Designing a minibinder against antitoxin TacA3

The target is antitoxin TacA3 from Salmonella typhimurium.

Target sequence: MKTMPQIAIESNERLSLRVSTDAKKLIVRAAAIQQTNLTDFVVSNILPVAQKIVDAAERVYLTERDTKMIMEILDNPPAPNEKLLAAAFALPDMKK

Starting binder sequence: DPYSEFDLLMFLIQPAGAYPPPRERPSGKIVEFKITEEQKKILKKKAKRLKKAAREYKNSKKNREKKEEKFLKEYLKFLDELKEILENN

Predicted complex (target, then binder):
Amino acid sequence: MKTMPQIAIESNERLSLRVSTDAKKLIVRAAAIQQTNLTDFVVSNILPVAQKIVDAAERVYLTERDTKMIMEILDNPPAPNEKLLAAAFALPDMKK
Amino acid sequence: DPYSEFDLLMFLIQPAGAYPPPRERPSGKIVEFKITEEQKKILKKKAKRLKKAAREYKNSKKNREKKEEKFLKEYLKFLDELKEILENN
């Protein structure tokens, strides 16, 4: 799926939610106060939150020292050793 | 020494929110990188190959030199992918 949304264009995907009666009443009332329909209210409020969560999940923070160390390893790879073997064994089984 | 090759590999490919906080560093400055979900998928695939090659090398009784070369090859492939990702940030 492309990251360039065809937003103006989309979308006939279905989103179904089961919520408590009290939650639904509150959401319907909030949408009415803001003079929007239920779908637009939910989507407009959730998308920014979802985007922030996804952006945060894709961020990785390294120090300048770690960055330099990675680049030095990439430019001059060490010979395999037992530390590297242990690191390779510790890699997670991604699909399990 | 607080960051071995193991720590760096685990840190870079973990899901978001699972990364351990970094230990105190002399440099102190933080550089932010973005690793997309697609890039993480590619890294995880290469990590799986690296893990397999490491197991075969460690367990080998025959052809140890050939198994070692395979392990090094997979290690370098993983590093090349990682370098490409970091250079595109």
């Amino acid at each position: 799926m492309k990251t360039m949304p065809q937003i103006a264009i989309e979308s006939n995907e279905r989103l179904s939610l089961r919520v408590s009666t009290d939650a639904k009443k509150l959401i319907v009332r909030a949408a009415a106060i803001q003079q929007t329909n239920l779908t637009d209210f939910v989507v407009s409020n959730i998308l920014p939150v979802a985007q922030k969560i996804v952006d945060a999940a894709e961020r990785v923070y390294l120090t300048e020292r770690d960055t330099k160390m990675i680049m030095e390893i990439l430019d001059n790879p060490p010979a395999p050793n037992e530390k590297l073997l242990a690191a390779a064994f510790a890699l997670p089984d991604m699909k399990k | 020494d607080p960051y071995s090759e193991f720590d760096l590999l685990m840190f870079l490919i973990q899901p978001a929110g699972a990364y351990p906080p970094p230990r105190e560093r002399p440099s102190g400055k933080i550089v932010e990188f973005k690793i997309t979900e697609e890039q993480k998928k590619i890294l995880k695939k290469k990590a799986k190959r690296l893990k397999k090659a490491a197991r075969e090398y460690k367990n080998s009784k025959k052809n140890r030199e050939k198994k070692e070369e395979k392990f090094l090859k997979e290690y370098l492939k993983f590093l090349d992918e990682l370098k490409e990702i970091l250079e595109n940030n």

Every structure and outcome here comes from computed predictions of the interface, not from measurements.

1. The starting binder is the first working design. How does it respond to L8->F, E37->N and L79->I, one in each helix?

Result: The mutations are predicted to be harmless. Two swap one hydrophobic side chain for another and the third removes a charge. Neither version docks in a reliable position, so there are no contacts to compare, and the working design stays.

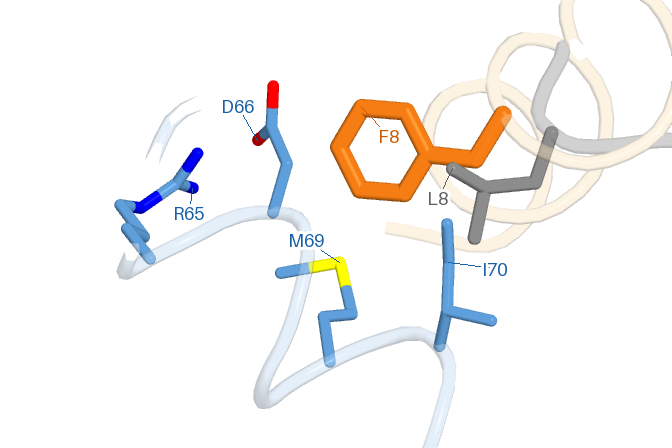
L8->F near target R65, D66, M69 and I70, with the old side chain gray, the new one orange and target residues blue. Throughout, dashed lines are the polar contacts of just the one model drawn; the text counts only contacts that most of the models share.

2. What happens with L12->Y, L50->Y and L86->Y in the helices, plus I30->F in the strand?

Result: This set is predicted to be harmful and is dropped. Four aliphatic side chains become bulkier aromatic ones, which might crowd the binder's fold, but docking remains too uncertain for contacts to explain the decline.

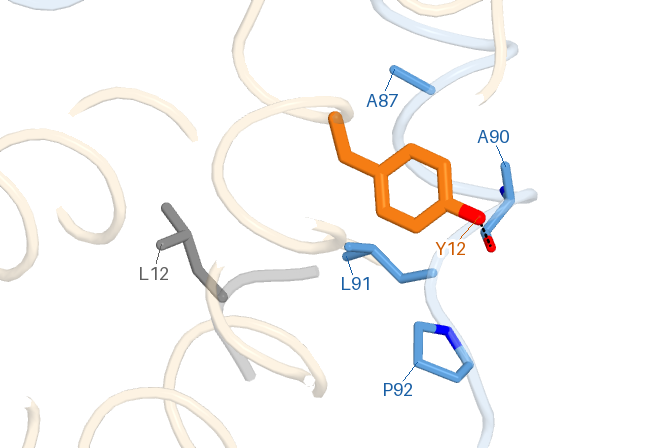
L12->Y with target A87, A90, L91 and P92, the old binder overlaid on the new pose.

3. Do R25->K in a loop and I30->V in the strand alter predicted affinity?

Result: Little change is expected. Contacts can now be made out, with binder V30 resting against target Y61 and L62, while binder K25 finds no consistent partner. Both mutations preserve side-chain character, and neither is kept.

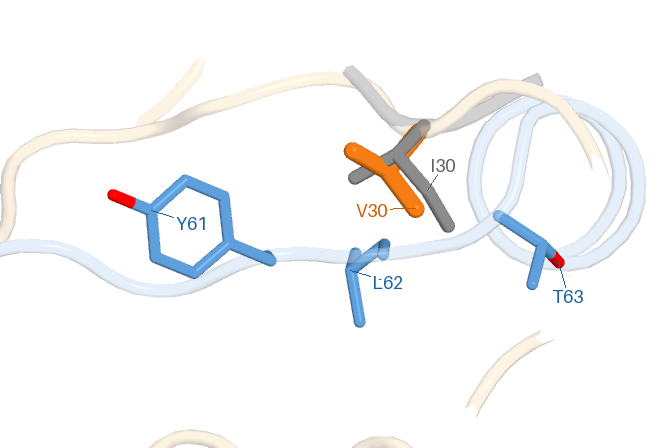
I30->V beside target Y61, L62 and T63.

4. How does the binder fare with F33->I in the strand, K51->Y in helix 2 and F71->I in helix 3?

Result: The combination is predicted to be harmless. Removing two aromatic rings and adding one elsewhere leaves the binder's placement unresolved. The starting sequence remains the working design.

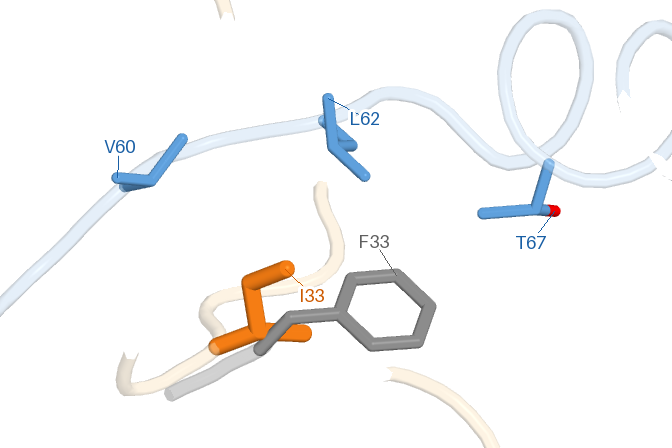
F33->I beside target V60, L62 and T67.

5. What is the effect of Q14->A and T36->D in loops, together with F71->L in helix 3?

Result: They are expected to reduce affinity slightly and are set aside. Two side chains shrink and a negative charge appears, but without a dependable model of either complex the cause is unclear.

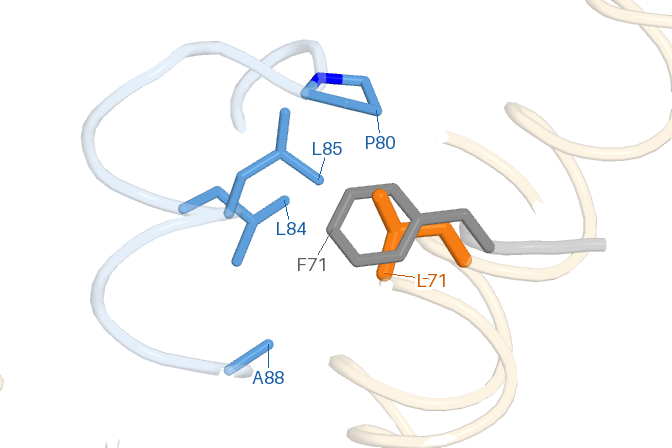
F71->L among target P80, L84, L85 and A88.

6. What follows from E5->Y in helix 1 and the neighboring loop mutations A18->G, Y19->F and P20->A?

Result: These mutations are predicted to be helpful, and this becomes the working design. The previously unplaced binder now has a defined position. Its G18 forms backbone hydrogen bonds with target R59 and Y61, its A20 forms one with target Y61, and its F19 lies against that same tyrosine. Glycine's flexibility and the backbone NH gained by replacing proline may help the loop pair with the target's strand. Binder Y5 has no consistent contact in this model, and no single mutation can be credited.

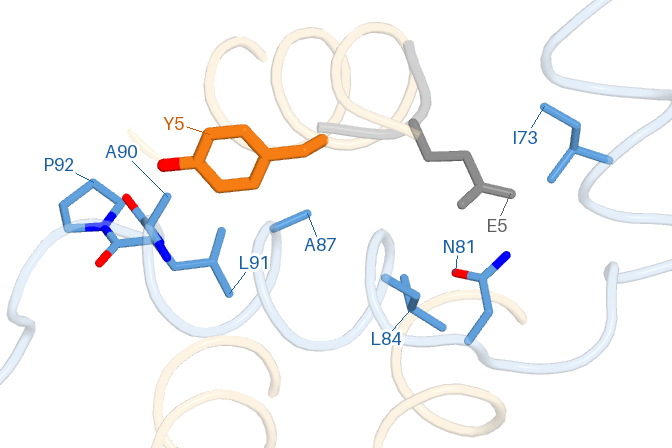
E5->Y with target I73, N81, L84, A87, A90, L91 and P92.

7. Do P2->A and R25->K in loops, with F11->Y in helix 1, make a difference?

Result: They are predicted to be harmless and are not adopted. Binder Y11 sits against target V60 and L62 as the phenylalanine does, suggesting room for a hydroxyl. Binder position 2 stays free, and position 25 loses a faint contact with target R65. Elsewhere, binder F6 reaches target L84, while binder A20 loses its backbone bond to target Y61.

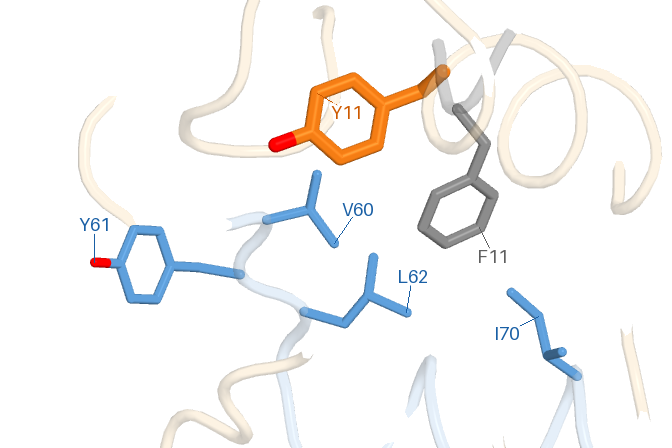
F11->Y near target V60, Y61, L62 and I70.

8. What comes of Y5->F and D7->V in helix 1, P26->Q in a loop and K40->W in helix 2?

Result: The set is expected to reduce affinity greatly and is discarded. The binder no longer docks reliably. Of the four original residues, only K40 has a steady contact, a hydrogen bond to the backbone of target A57. Replacing that flexible donor with a bulky ring may contribute, though the other mutations could also matter.

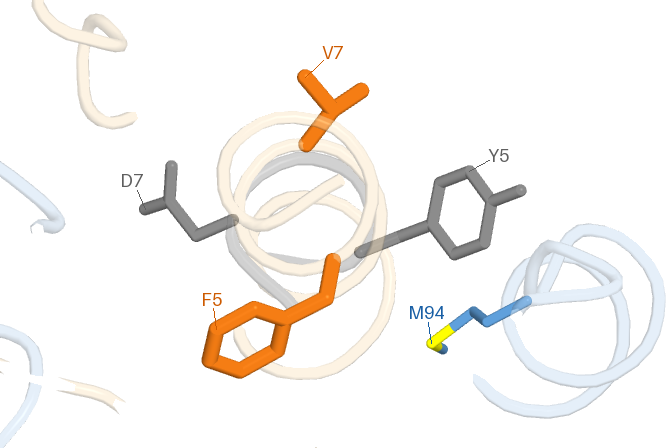
Y5->F and D7->V with target M94, the old binder overlaid on the new pose.

9. How do K48->R in helix 2 and E68->K in helix 3 affect the working design?

Result: The pair is predicted to be harmless and is not retained. Where binder K48 grazes target M94 and K95, R48 hydrogen-bonds to the M94 backbone but brings its positive charge close to that of K95. These effects may offset each other. Binder position 68 has no regular target partner with either charge.

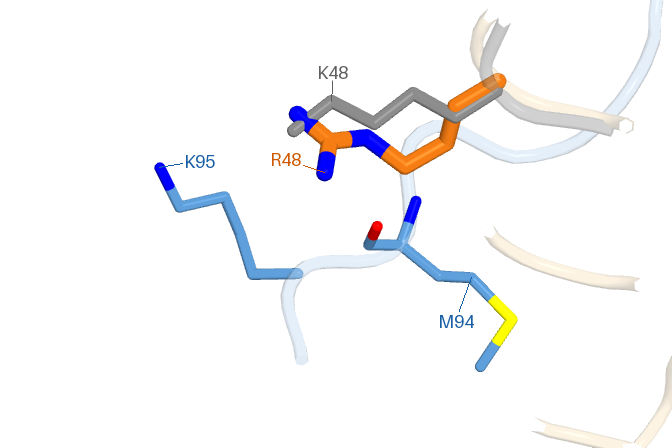
K48->R beside target M94 and K95.

10. What happens when V31->W in the strand accompanies D7->F, K58->M and L72->V in the helices?

Result: Affinity is expected to fall, so the working design stands. Binder W31 keeps the backbone bond to target L62 and the contact with E64, and adds T67. Binder M58 turns a light touch on target L85 into packing with L85 and F89, but the shorter V72 hardly reaches target P80, and binder position 7 stays unengaged. Binder G17 and G18 also lose backbone bonds to target A57 and R59. The losses may together outweigh the added packing.

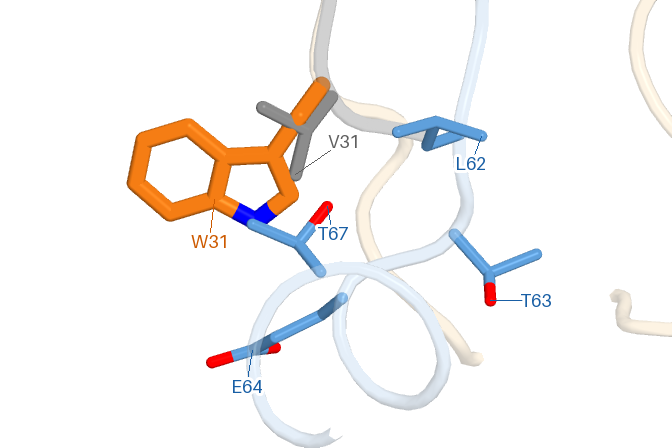
V31->W beside target L62, T63, E64 and T67.

11. What do S4->I, near the binder's N terminus, and K44->D in helix 2 do?

Result: They are predicted to be harmful, though with some doubt, and are left out. Binder I4 gains a contact with target P92, and D44 lies against target M94, which the lysine only brushes. However, the binder shifts: its P2 and Y3 now meet target V60, while its G17 and G18 lose backbone bonds to target A57 and R59. The rearrangement may cost more than the new contacts supply.

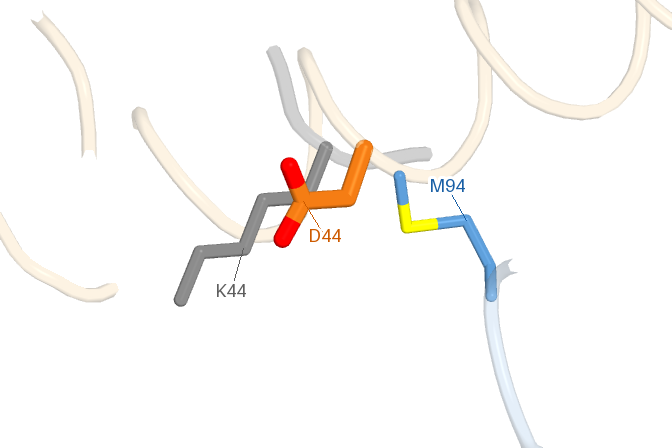
K44->D beside target M94.

12. How does the design fare with F6->I in helix 1, P22->H in a loop and K48->R in helix 2?

Result: The trio is expected to enhance affinity and enters the working design. Binder F6 has no steady partner, whereas I6 nestles against target L84 and A87, a nonpolar patch that plausibly suits it. Binder R48 makes firmer contact with target M94, binder M10 reaches target A90, and binder position 22 remains free. Design 9 includes K48->R without a gain, which hints at a role for I6 but does not isolate it.

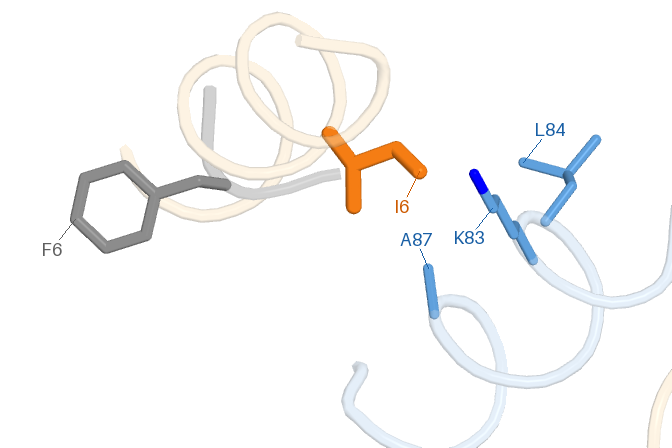
F6->I with target K83, L84 and A87, the old binder overlaid on the new pose.

13. What is the effect of Y5->V in helix 1 and I35->H just beyond the strand?

Result: This pair is predicted to be very harmful and is rejected. In the working design, binder Y5 now covers target M69, I73 and P78, while binder I35 bonds to the backbone of target E58 and leans on V60. After the mutations, no reliable docking remains. Valine may be too small for the first patch, or histidine too polar for the second.

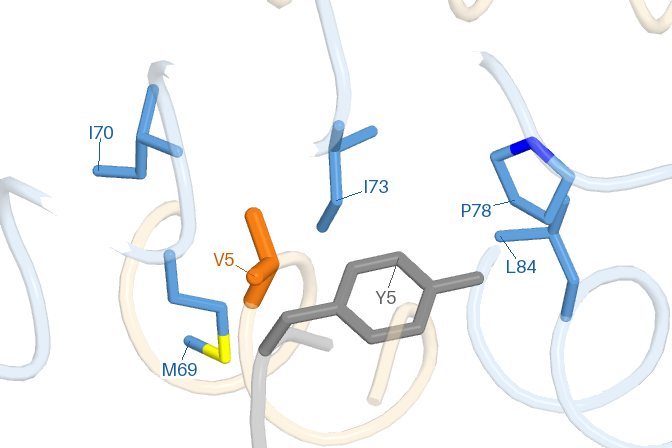
Y5->V with target M69, I70, I73, P78 and L84.

14. Does predicted affinity move with I6->F in helix 1 plus K44->E and A47->L in helix 2?

Result: It stays about level, and the working design is unchanged. Binder F6 meets target L84 and A87 and adds K83, so this patch appears to accept a ring too. Binder E44 still contacts target M94, and the larger L47 sits more fully against target L91. Other contacts disappear, including binder I35 with target V60 and binder R48 with target M94.

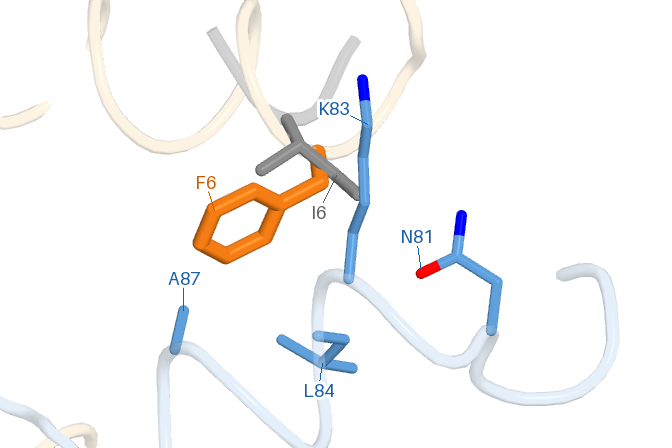
I6->F near target N81, K83, L84 and A87.

15. What follows from F33->I in the strand, K44->L and Y57->I in helix 2, and Y75->F in helix 3?

Result: Together they are predicted to be harmless, and none is carried forward. Binder I33 keeps the backbone bond to target V60, with packing moving from L62 and T67 to V60 and L62. Binder L44 and I57 preserve contacts with target M94 and L85, respectively. Lacking a hydroxyl, binder F75 loses the hydrogen bond to target P78 but stays against L84. Binder G17 and G18 lose their bonds to target A57 and R59 here too, so that loss alone probably does not explain designs 10 and 11.

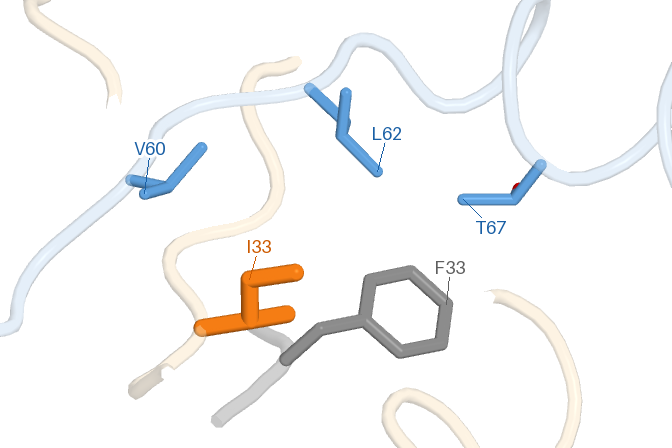
F33->I with target V60, L62 and T67.

16. How does the binder respond to Q14->I in a loop, with A47->K and K51->Y in helix 2?

Result: The mutations are expected to reduce affinity and are not kept. Binder K51 lies along target F89 and hydrogen-bonds to the L91 backbone, whereas Y51 meets target A87 and A88 without that bond. Binder position 47 loses its slight contact with target L91, and position 14 still has no partner. The binder also shifts, taking its F11 away from target V60 and L62. The lost hydrogen bond, or a new charge near nonpolar target L91, may be responsible.

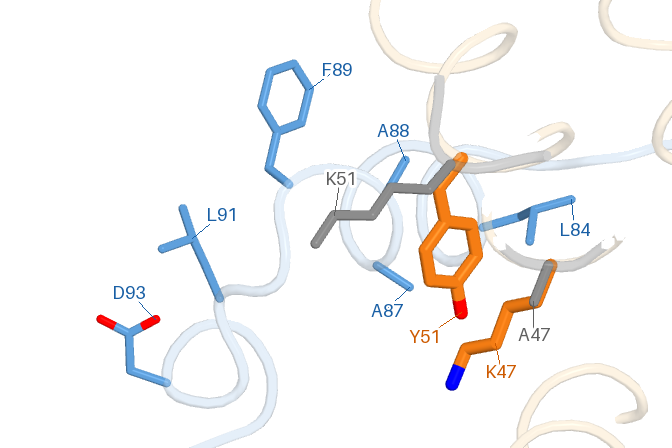
K51->Y and A47->K near target L84, A87, A88, F89, L91 and D93.

17. What comes of F11->Y in helix 1 together with Y57->V in helix 2?

Result: The pair is predicted to be helpful and joins the working design. The local contacts do not explain why: binder Y11 only skims target V60, where F11 packs with V60 and L62, and binder V57 simply maintains contact with target L85. Elsewhere, binder A54 gains target A88 and F89 and binder Q14 gains target M94, although some other contacts go. The smaller valine may let helix 2 settle differently, but it is not tested alone.

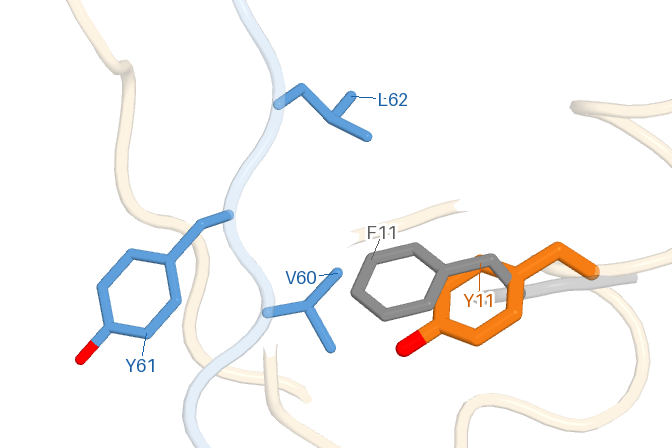
F11->Y beside target V60, Y61 and L62.

Design 17 is the best overall and is predicted to be far better than the start, with moderate confidence in its modelled interface. It carries E5->Y, F6->I, F11->Y, A18->G, Y19->F, P20->A, P22->H, K48->R and Y57->V.

Final binder sequence: DPYSYIDLLMYLIQPAGGFAPHRERPSGKIVEFKITEEQKKILKKKARRLKKAAREVKNSKKNREKKEEKFLKEYLKFLDELKEILENN

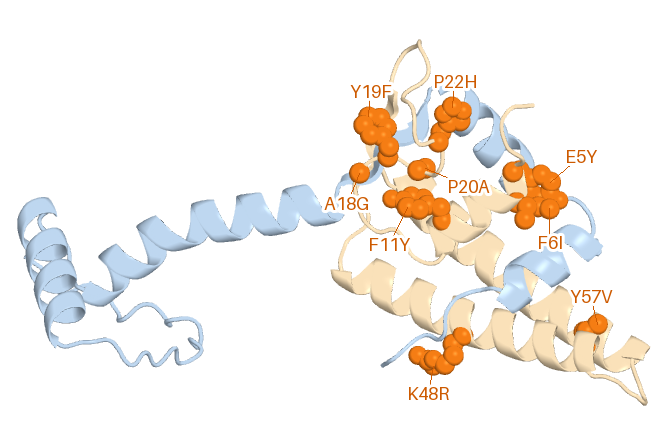
The final complex, with the target pale blue, the binder pale orange and side chains that differ from the start as orange spheres.

The predictions favor a binder that pairs its backbone with the target's strand, R59 to T63, and the residues flanking it. Binder G18 and A20 bond to target R59 and Y61, while binder K29, V31, F33 and I35 bond to target E64, L62, V60 and E58. Small residues at binder positions 18 and 20 appear to suit this arrangement, along with hydrophobic side chains at 19, 30, 31, 33 and 35.

Along the target's helices and adjoining loops, the models favor mostly nonpolar packing. An aromatic residue at binder position 5 covers target M69, I73 and P78, and isoleucine or phenylalanine at 6 meets target L84. The rings of binder F71 and Y75 lie against target P80 and L84, while compact binder A54 and V57 fit against target L85, A88 and F89. Binder K40 and K51 donate hydrogen bonds to the target backbone, and binder E32, K51, R64 and K83 form salt bridges with target R59, D93, E82 and D75, respectively.

Because the mutations come in groups, the cautions are inferences. The predictions disfavor sets that shrink binder Y5 while making I35 polar, that replace binder K40 or K51 with an aromatic residue, or that add local contacts while shifting the binder's position on the target.